Target, a multi-ubiquitin domain-containing protein from Actinomycetes: MSSSTAHNDKSNQSPHDHAPKPDQVRIIVNDQPVVLNGPHQTGASIKQAAISQGVPIQPDFVLSEIRPNGHQKVIPDDARVTLKDGDEFWAIPGDDNS

Starting antibody Fv, numbered sequentially along each chain: VH: QVQLQESGPGLVKPSETLSLTCTVSGGSISSDYHSWGWIRQPPGKGLEWIGSIFFGTFTFYNPSLKSRVTISVDTSKNQFSLKMNSMTAADTAVYYCARLPPSSPFFSSVLQKSKEAYWGQGTLVTVSS VL: QSALTQPPSVSGAPGQRVAISCTGSSADVPVGAAIHWYQQLPRTAPKLLIYGRNNRASGVPDRFSGSQSGTSASLVITGLQPEDEADYFCQSRAPGGGGKVFGTGTKVTVL

Predicted structure:
């Protein structure tokens, strides 16, 4: 990971009474908050959590991590991902007939 | 209707810290699906994003300013604040607080197609001895 | 710091059509990113004009329209009127989680 975000933490989060439970991770999918149980997930499980939490995407959308340097990295359904609070993902329809 | 108002000093001495507060009415800064940001505009120049807070919890900063900027939230007062250290004359600008639209696609029905104000009126901050 | 590229100025006579381009890198306009447009009248705060590529904000006349293809977008004003004389900025994301970037700005002059 070549991102500088993890080592230069400038996050100012609210007081602890809204903090996630100890083993939960809060991420951002399509600019919406998504909570997962534990940091070890897959591309498919991230999308499923987003769907169940009201993000209007479909299981066949292409998930990408939006890295702090602005580069997108595609996350296949079976790829393993270790999540951190505030990790940013976008899910968009796949490109067919382009 | 969401409205934003900046408050803070209009004059700051070089090397000192700028402290500004944005008071939000008509909406909650900790509610889902919105980001709240600070943007500045030097006289006669373009807009520069300083930083934002998402969902009242995640703060993100312009990398060129990150070492000297802190954004914080007071949810009980529905306010978010900017502190910027080590001010210089180059930091003289109008400072705005704003609710910014999402950058991503497929945002839920809470995407604001709103006629509400997205920006405060701005406050001029002059850095001078 | 990055910025989306816009022409510094465009001009037109009343009733004419003007177009403003906005171009960014793939880092500033990742696949799926929407470009927004703001109007800034003299000595006022920017006002959202076009959001999500081509949606007009509340109260914005039909003569304003937006389009986007990949990392490039265009704002078109038809039937140009004197009150359209303003600065126009596009906006997308920038590096950094949740980052935002503005275009360099375009002054529209009504002749």
């Amino acid at each position: 990971m070549s991102s500088s975000t993890a080592h230069n933490d400038k996050s100012n989060q609210s007081p602890h009474d809204h903090a996630p439970k100890p083993d939960q991770v809060r991420i951002i999918v399509n600019d919406q908050p998504v909570v997962l149980n534990g940091p070890h997930q897959t591309g498919a499980s991230i999308k499923q959590a987003a769907i169940s939490q009201g993000v209007p995407i479909q299981p066949d959308f292409v998930l990408s991590e939006i890295r702090p340097n602005g580069h997108q990295k595609v996350i296949p359904d079976d790829a393993r991902v270790t999540l951190k609070d505030g990790d940013e993902f976008w899910a968009i329809p796949g490109d067919d007939n382009s | 209707q969401v409205q934003l108002q900046e408050s803070g000093p209009g004059l700051v001495k070089p090397s000192e810290t700028l402290s500004l507060t944005c008071t939000v009415s008509g909406g909650s800064i900790s509610s889902d699906y919105h980001s709240w940001g600070w943007i500045r505009q030097p006289p006669g120049k373009g807009l520069e994003w300083i930083g934002s807070i998402f969902f009242g919890t995640f703060t993100f900063y312009n990398p060129s300013l990150k070492s000297r900027v802190t954004i914080s939230v007071d949810t009980s007062k529905n306010q978010f604040s900017l502190k910027m250290n080590s001010m210089t004359a180059a930091d003289t600008a109008v400072y705005y607080c704003a609710r910014l639209p999402p950058s991503s696609p497929f945002f839920s029905s809470v995407l604001q197609k709103s006629k509400e104000a997205y920006w405060g009126q701005g406050t001029l901050v002059t850095v001078s001895s | 710091q990055s910025a989306l590229t816009q022409p510094p100025s465009v001009s037109g006579a009343p009733g004419q059509r003007v177009a403003i381009s906005c171009t960014g890198s793939s880092a500033d306009v990742p696949v799926g990113a929407a470009i927004h447009w703001y109007q800034q009248l003299p000595r006022t705060a920017p006002k959202l004009l076009i959001y999500g590529r081509n949606n007009r904000a509340s109260g914005v006349p039909d003569r304003f329209s937006g389009s986007q293809s990949g990392t490039s977008a265009s704002l078109v004003i038809t039937g140009l009127q004197p009150e359209d004389e303003a600065d126009y900025f596009c906006q997308s994301r920038a590096p950094g989680g949740g980052g935002k970037v503005f275009g360099t700005g375009t002054k529209v002059t009504v002749l």

All structures and effects described here come from computation, with nothing measured by experiment.

## Variant 1

What happens when the starting design, our first reference, receives VH Phe107Arg, VL Ser26Thr and VL Arg93Ile?

Prediction: Binding is greatly reduced. In the reference, VH Phe107 rests against target Gln32, VL Ser26 grazes target Gly70, and VL Arg93 forms a salt bridge with target Glu88 while lying against Trp90. The variant cannot be placed reliably, but isoleucine has no charge to pair with glutamate, a plausible cost.

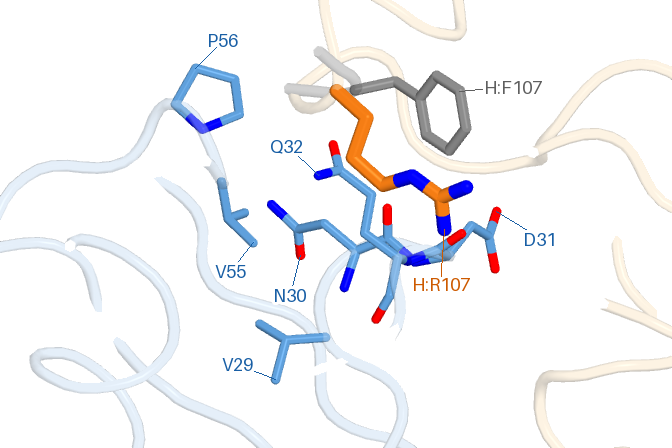
VH Phe107Arg is overlaid on the reference pose near target Asp31 and Gln32, with the old side chain gray, the new one orange and target residues blue. Only one of the repeated predictions is pictured each time, with dashes for its possible hydrogen bonds; the text counts only contacts that most of the models share.

## Variant 2

How do VH Gly56Tyr, VH Pro105Thr and VL Arg93Ser affect binding?

Prediction: It is reduced. Neither VH position had a steady target contact, though replacing glycine or proline can reshape a loop. No dependable pose emerges, and the missing VL Arg93 charge is again a suspect.

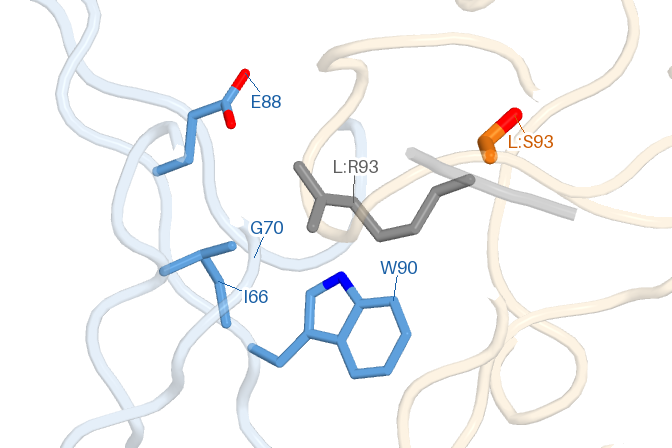
VL Arg93Ser is shown near target Glu88 and Trp90.

## Variant 3

What follows from VH Ser108Tyr and VL Gly98Ser?

Prediction: Binding is sharply reduced. VH Ser108 brushed target Gln32, Gly54 and Pro56, and the VL Gly98 backbone hydrogen-bonded to target Glu88. Either larger residue might crowd its surroundings, but the pose is too uncertain to tell.

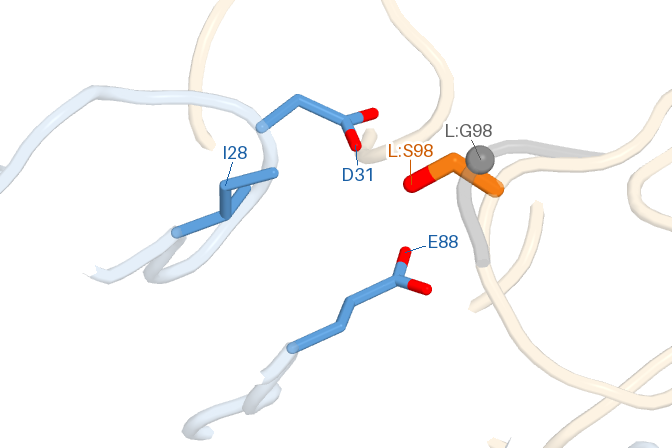
VL Gly98Ser is overlaid on the reference pose near target Asp31 and Glu88.

## Variant 4

How does the design respond to VH Phe58Ile, VL Arg93Leu and VL Gly97Leu?

Prediction: Binding is reduced. The VH Phe58 ring covered target Arg26, Ile28, Asp85 and Gly86, while VL Gly97 only skimmed target Pro68 and Glu88. The new pose is unreliable; giving up the broad ring or the VL Arg93 salt bridge could explain the decline.

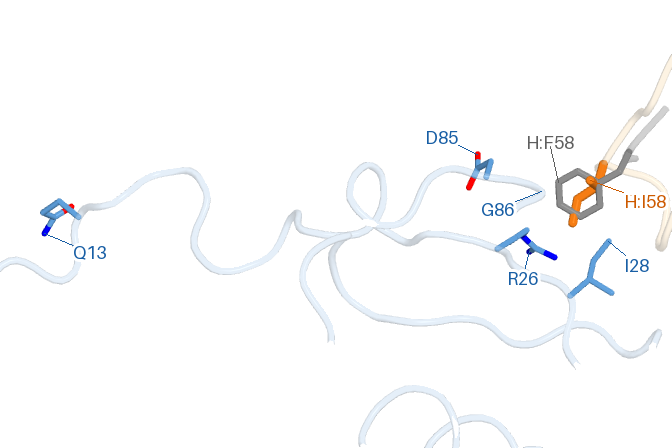
VH Phe58Ile appears with target Arg26, Ile28, Asp85 and Gly86.

## Variant 5

What do VH Phe106Ile and VL Val31Tyr do together?

Prediction: They greatly reduce binding. VH Phe106 lay on a hydrophobic patch of target Phe61, Ile92 and Pro93. VL Val31 also touched target Ile92, and its backbone hydrogen-bonded to Gln72. The altered shapes may fit poorly, although no trustworthy pose shows how.

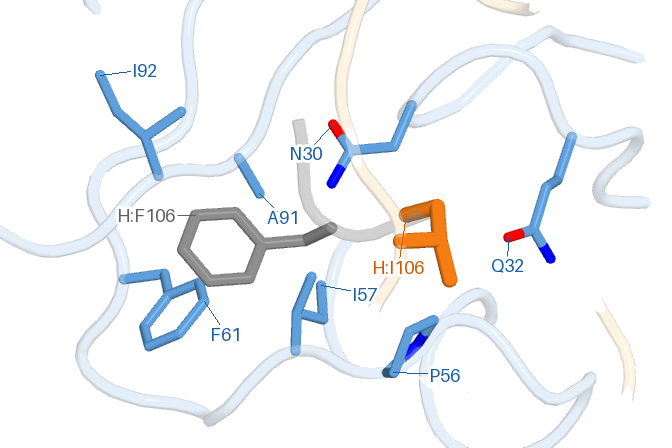
VH Phe106Ile is overlaid on the reference pose near target Phe61 and Ile92.

## Variant 6

What is the effect of VH Phe60Tyr and VL Pro30Ile?

Prediction: Binding is greatly improved. VL Pro30 touched target Gln72 and Trp90; isoleucine keeps both and also reaches Ile66 and Gly70. VH Tyr60 only grazes target Ile28, where phenylalanine had packed. As the pose shifts, VH Ser103 and VL Arg93 leave target Trp90, and VL Ala27 leaves target Gly70.

The wider hydrophobic coverage by VL Ile30 is a likely explanation, though neither mutation is tested alone. Both carry forward in the new reference.

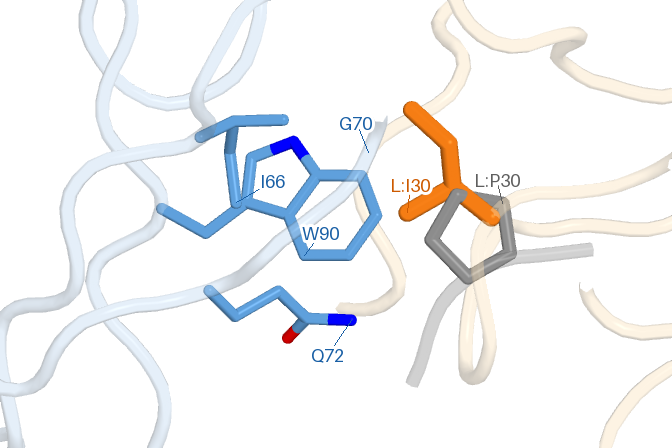
VL Pro30Ile is shown among target Ile66, Gly70, Gln72 and Trp90.

## Variant 7

How does this reference fare with VH Tyr33Phe, VH Phe55Trp and VH Ser104Leu?

Prediction: Binding is strongly reduced. VH Phe33 still meets target Gln32, but VH Trp55 trades target Asp31 and Gln32 for Arg26, keeping Pro33. VH Leu104, which has no hydroxyl, retains target Asn30 but loses Trp90 and the hydrogen bonds to Asp31.

In the shifted pose, VH Phe106 leaves target Phe61 and Pro93. New contacts from VH Ser103 to target Trp90 and VH Phe107 to target Ile92 apparently fail to compensate.

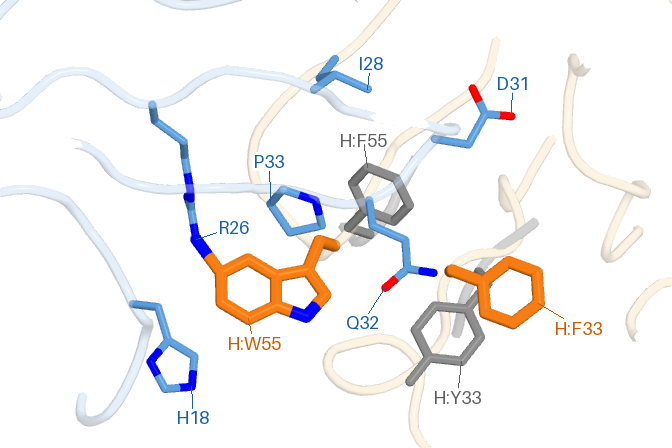
VH Phe55Trp and VH Tyr33Phe appear with target Arg26, Gln32 and Pro33.

## Variant 8

What comes of VH Lys115Arg, VL Gly96Ile and VL Gly99Ala?

Prediction: Binding is much reduced. VL Gly96 made a backbone-to-backbone hydrogen bond with target Pro68, which isoleucine merely brushes. Glycine may permit a loop shape that other residues resist. VH Arg115 loses lysine's faint contact with target Asn30 and Gln32, VL position 99 stays unengaged, and VL Ile30 slips off target Gly70.

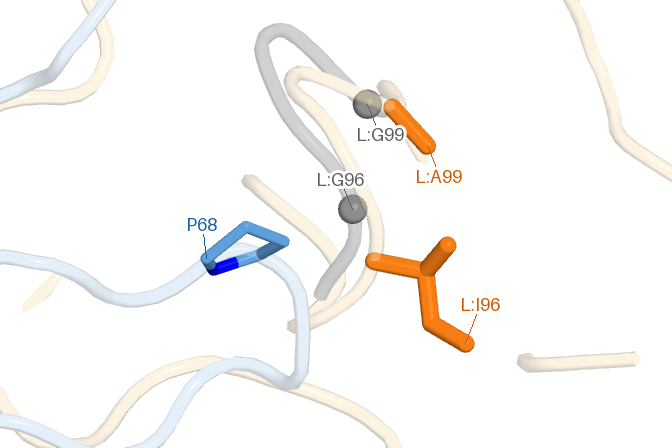
VL Gly96Ile and VL Gly99Ala are shown with target Pro68.

## Variant 9

How do VH Tyr60Asn and VH Pro102Ala change the picture?

Prediction: Binding is greatly reduced. VH Asn60 loses a marginal contact with target Ile28, VH Ala102 still sits against target Asp31, and the pose shifts. These contacts do not explain so large an effect; proline may have been bracing CDR-H3.

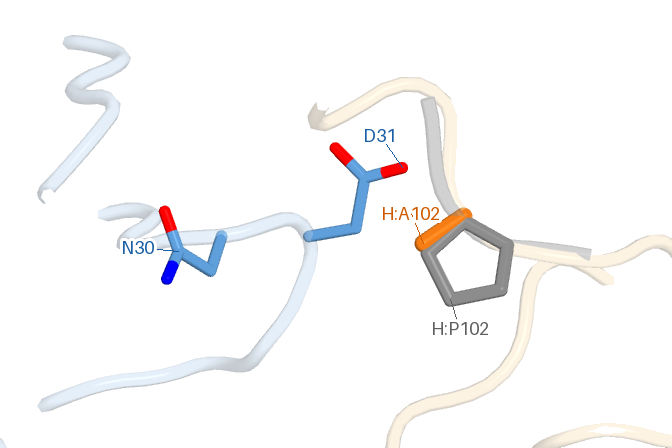
VH Pro102Ala is drawn beside target Asn30 and Asp31.

## Variant 10

What results from VH Pro105Ala, VH Ser108Asp and VL Val31Tyr?

Prediction: Binding is sharply reduced. In this reference, VH Pro105 nestles against target Trp90 and Ile92, and VH Ser108 against target Pro56; neither replacement holds a steady contact. The antibody adopts a different pose, with VL Tyr31 grazing target Ile28 and Pro33 instead of hydrogen-bonding to Gln72. Less nonpolar packing and a bulky new ring could both contribute.

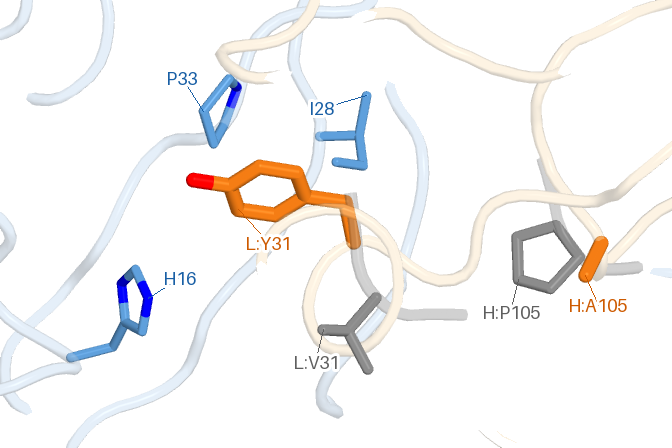
VL Val31Tyr and VH Pro105Ala are shown with target His16, Ile28 and Pro33.

## Variant 11

Where do VH Phe106Leu, VH Ser108Phe and VL Ile30Ser lead?

Prediction: They lead to greatly reduced binding. The original residues touched target Phe61 and Pro93, Pro56, and the patch around Ile66 and Trp90, respectively. The new pose is unresolved, but a small, polar serine seems ill suited to the surface VL Ile30 covered.

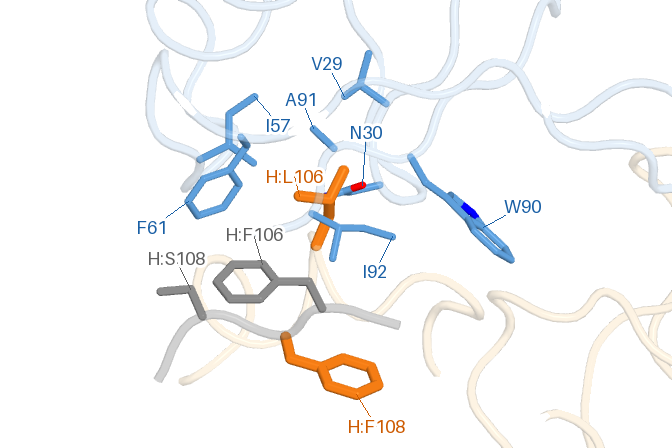
VH Phe106Leu and VH Ser108Phe are overlaid on the reference pose near target Phe61, Trp90 and Ile92.

## Variant 12

What happens with VH Phe55Trp, VH Pro102Arg and VL Gly96Ala?

Prediction: Binding is reduced. VH Arg102 adds a salt bridge to target Asp31, yet the pose shifts and VH Trp55 exchanges target Asp31 and Gln32 for Arg26 and Val35. Even alanine at VL position 96 comes with loss of the hydrogen bond to target Pro68. A new charge pair does not guarantee a net gain.

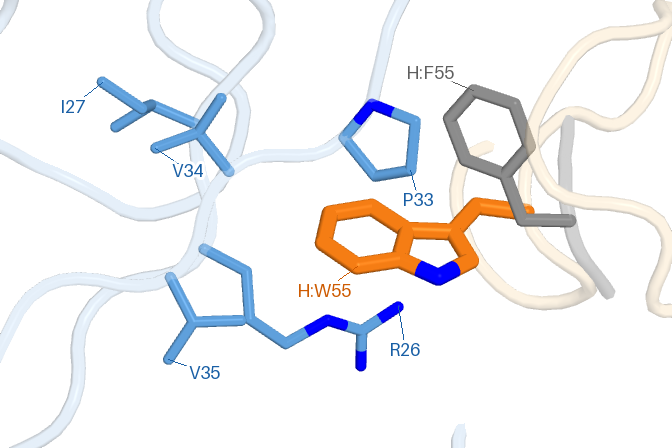
VH Phe55Trp appears with target Arg26, Pro33 and Val35.

## Variant 13

What is the outcome of VH Phe58Ile, VH Phe106Leu and VL Gly96Ile?

Prediction: Binding is strongly reduced. VH Leu106 keeps target Phe61 and Pro93 and adds Ile92, while VH Leu111 gains target Gln32. However, VH Ile58 loses target Arg26 and only skims Ile28 and Gly86, and VL Ile96 lacks the hydrogen bond to target Pro68. Those losses probably dominate.

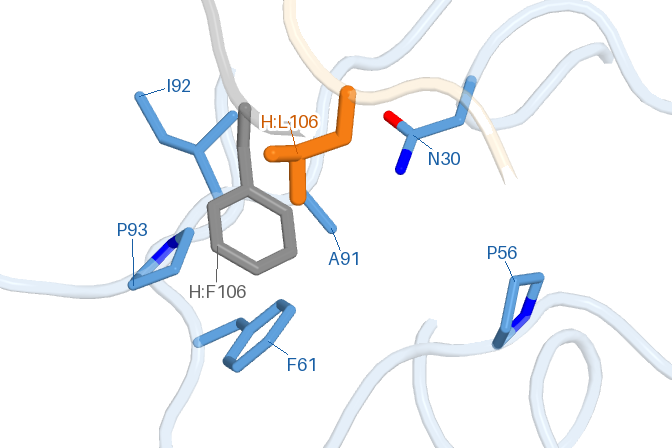
VH Phe106Leu is shown against target Phe61, Ile92 and Pro93.

## Variant 14

How do the neighboring mutations VH Pro105Val and VH Phe106His fare?

Prediction: Binding is greatly reduced. VH Val105 loses target Trp90 and Ile92, and the more polar VH His106 abandons target Phe61 and Pro93 to brush Pro68 and the Gly86 to Glu88 stretch. VH Pro102 and Ser104 also lose their packing and hydrogen bonds, respectively, to target Asp31, suggesting that this part of CDR-H3 acts as a unit.

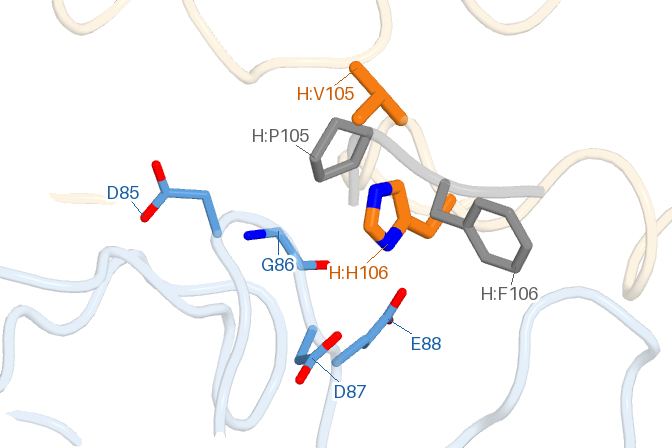
VH Phe106His and VH Pro105Val are drawn with target Gly86, Asp87 and Glu88.

## Variant 15

What do VH Tyr33Ser, VH Leu111Ile and VL Gly97Leu bring?

Prediction: Binding is improved. The pose shifts, with VH Ser33 still against target Gln32 and VH Ile111 still against target Pro56. VL Leu97 adds nonpolar packing on target Pro68, where glycine had no steady contact. This may help, though it is not isolated, and the same mutation accompanied a decline in variant 4. All three mutations enter the new reference.

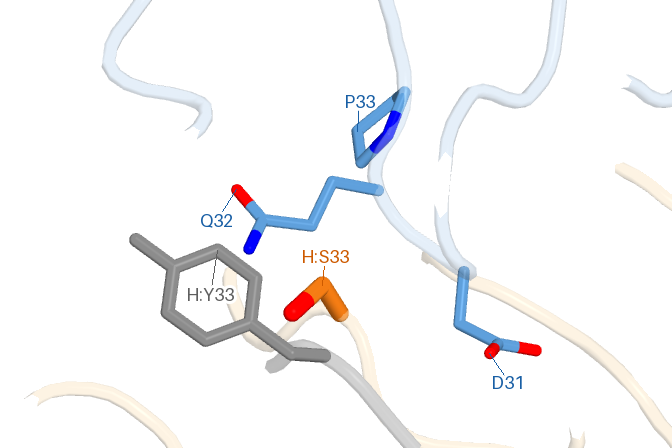
VH Tyr33Ser is shown near target Asp31, Gln32 and Pro33.

## Variant 16

How does binding respond to VH Tyr61Arg, VH Ser104Gln and VH Ser108Ala?

Prediction: It is sharply reduced. VH position 61 has no steady contact before or after, and VH Ala108 gains only a light touch on target Pro56. VH Gln104 loses target Asn30 and the hydrogen bonds to Asp31, just grazing Trp90, while VH Phe106 leaves target Phe61. Since polar glutamine loses these bonds as leucine did, serine's small size may matter alongside its hydroxyl.

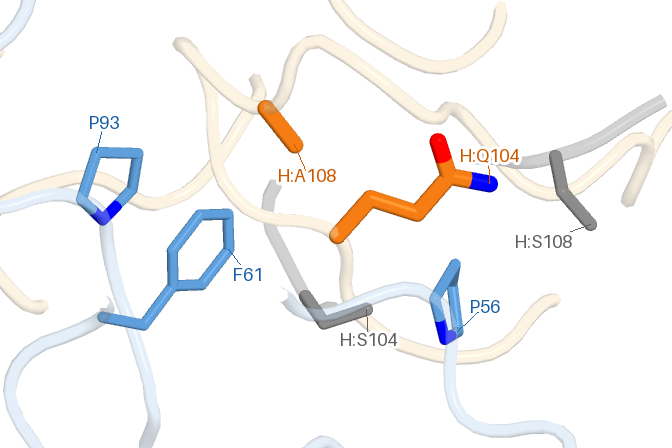
VH Ser104Gln and VH Ser108Ala appear with target Pro56, Phe61 and Pro93.

## What the predictions favor

The best design is variant 15, carrying VH Tyr33Ser, Phe60Tyr and Leu111Ile with VL Pro30Ile and Gly97Leu. Its predicted binding is greatly improved over the start, with moderate confidence in the interface.

Final design: VH: QVQLQESGPGLVKPSETLSLTCTVSGGSISSDSHSWGWIRQPPGKGLEWIGSIFFGTFTYYNPSLKSRVTISVDTSKNQFSLKMNSMTAADTAVYYCARLPPSSPFFSSVIQKSKEAYWGQGTLVTVSS VL: QSALTQPPSVSGAPGQRVAISCTGSSADVIVGAAIHWYQQLPRTAPKLLIYGRNNRASGVPDRFSGSQSGTSASLVITGLQPEDEADYFCQSRAPGLGGKVFGTGTKVTVL

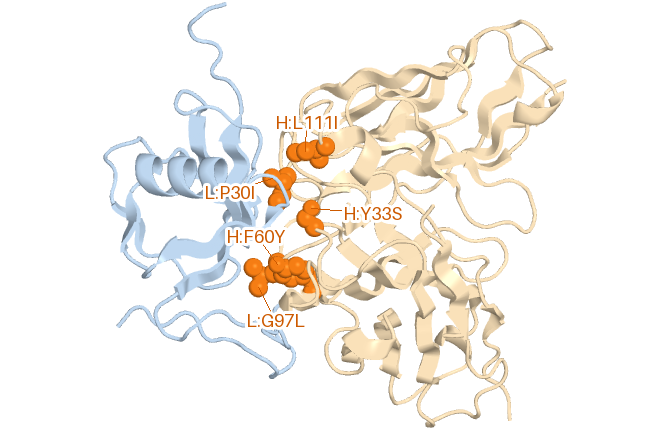
The final complex shows the target in pale blue, the antibody in pale orange and the side chains changed from the start as orange spheres.

Because mutations came in groups, preferences at single positions remain inferences. The predictions favor nonpolar coverage around target Trp90: isoleucine at VL 30, which also reaches target Ile66 and Gly70, and proline at VH 105, which also meets target Ile92. They favor phenylalanines at VH 54, 55 and 58 along the target surface from Arg26 to Pro33, and at VH 106 against target Phe61 and Pro93. Aliphatic side chains at VH 111 and VL 97 suit target Pro56 and Pro68, respectively.

The favored polar anchors are a compact serine at VH 104 for target Asp31, supported by VH Pro102 and the VH Ser103 backbone, and arginine at VL 93 for target Glu88. Glycine at VL 96 and valine at VL 31 preserve backbone hydrogen bonds to target Pro68 and Gln72.

Changes to avoid, on these predictions, are removing the VL Arg93 charge, enlarging VH Ser104, VH Phe55, VL Val31 or VL Gly96, replacing the CDR-H3 prolines, and putting small or polar side chains on the hydrophobic patches.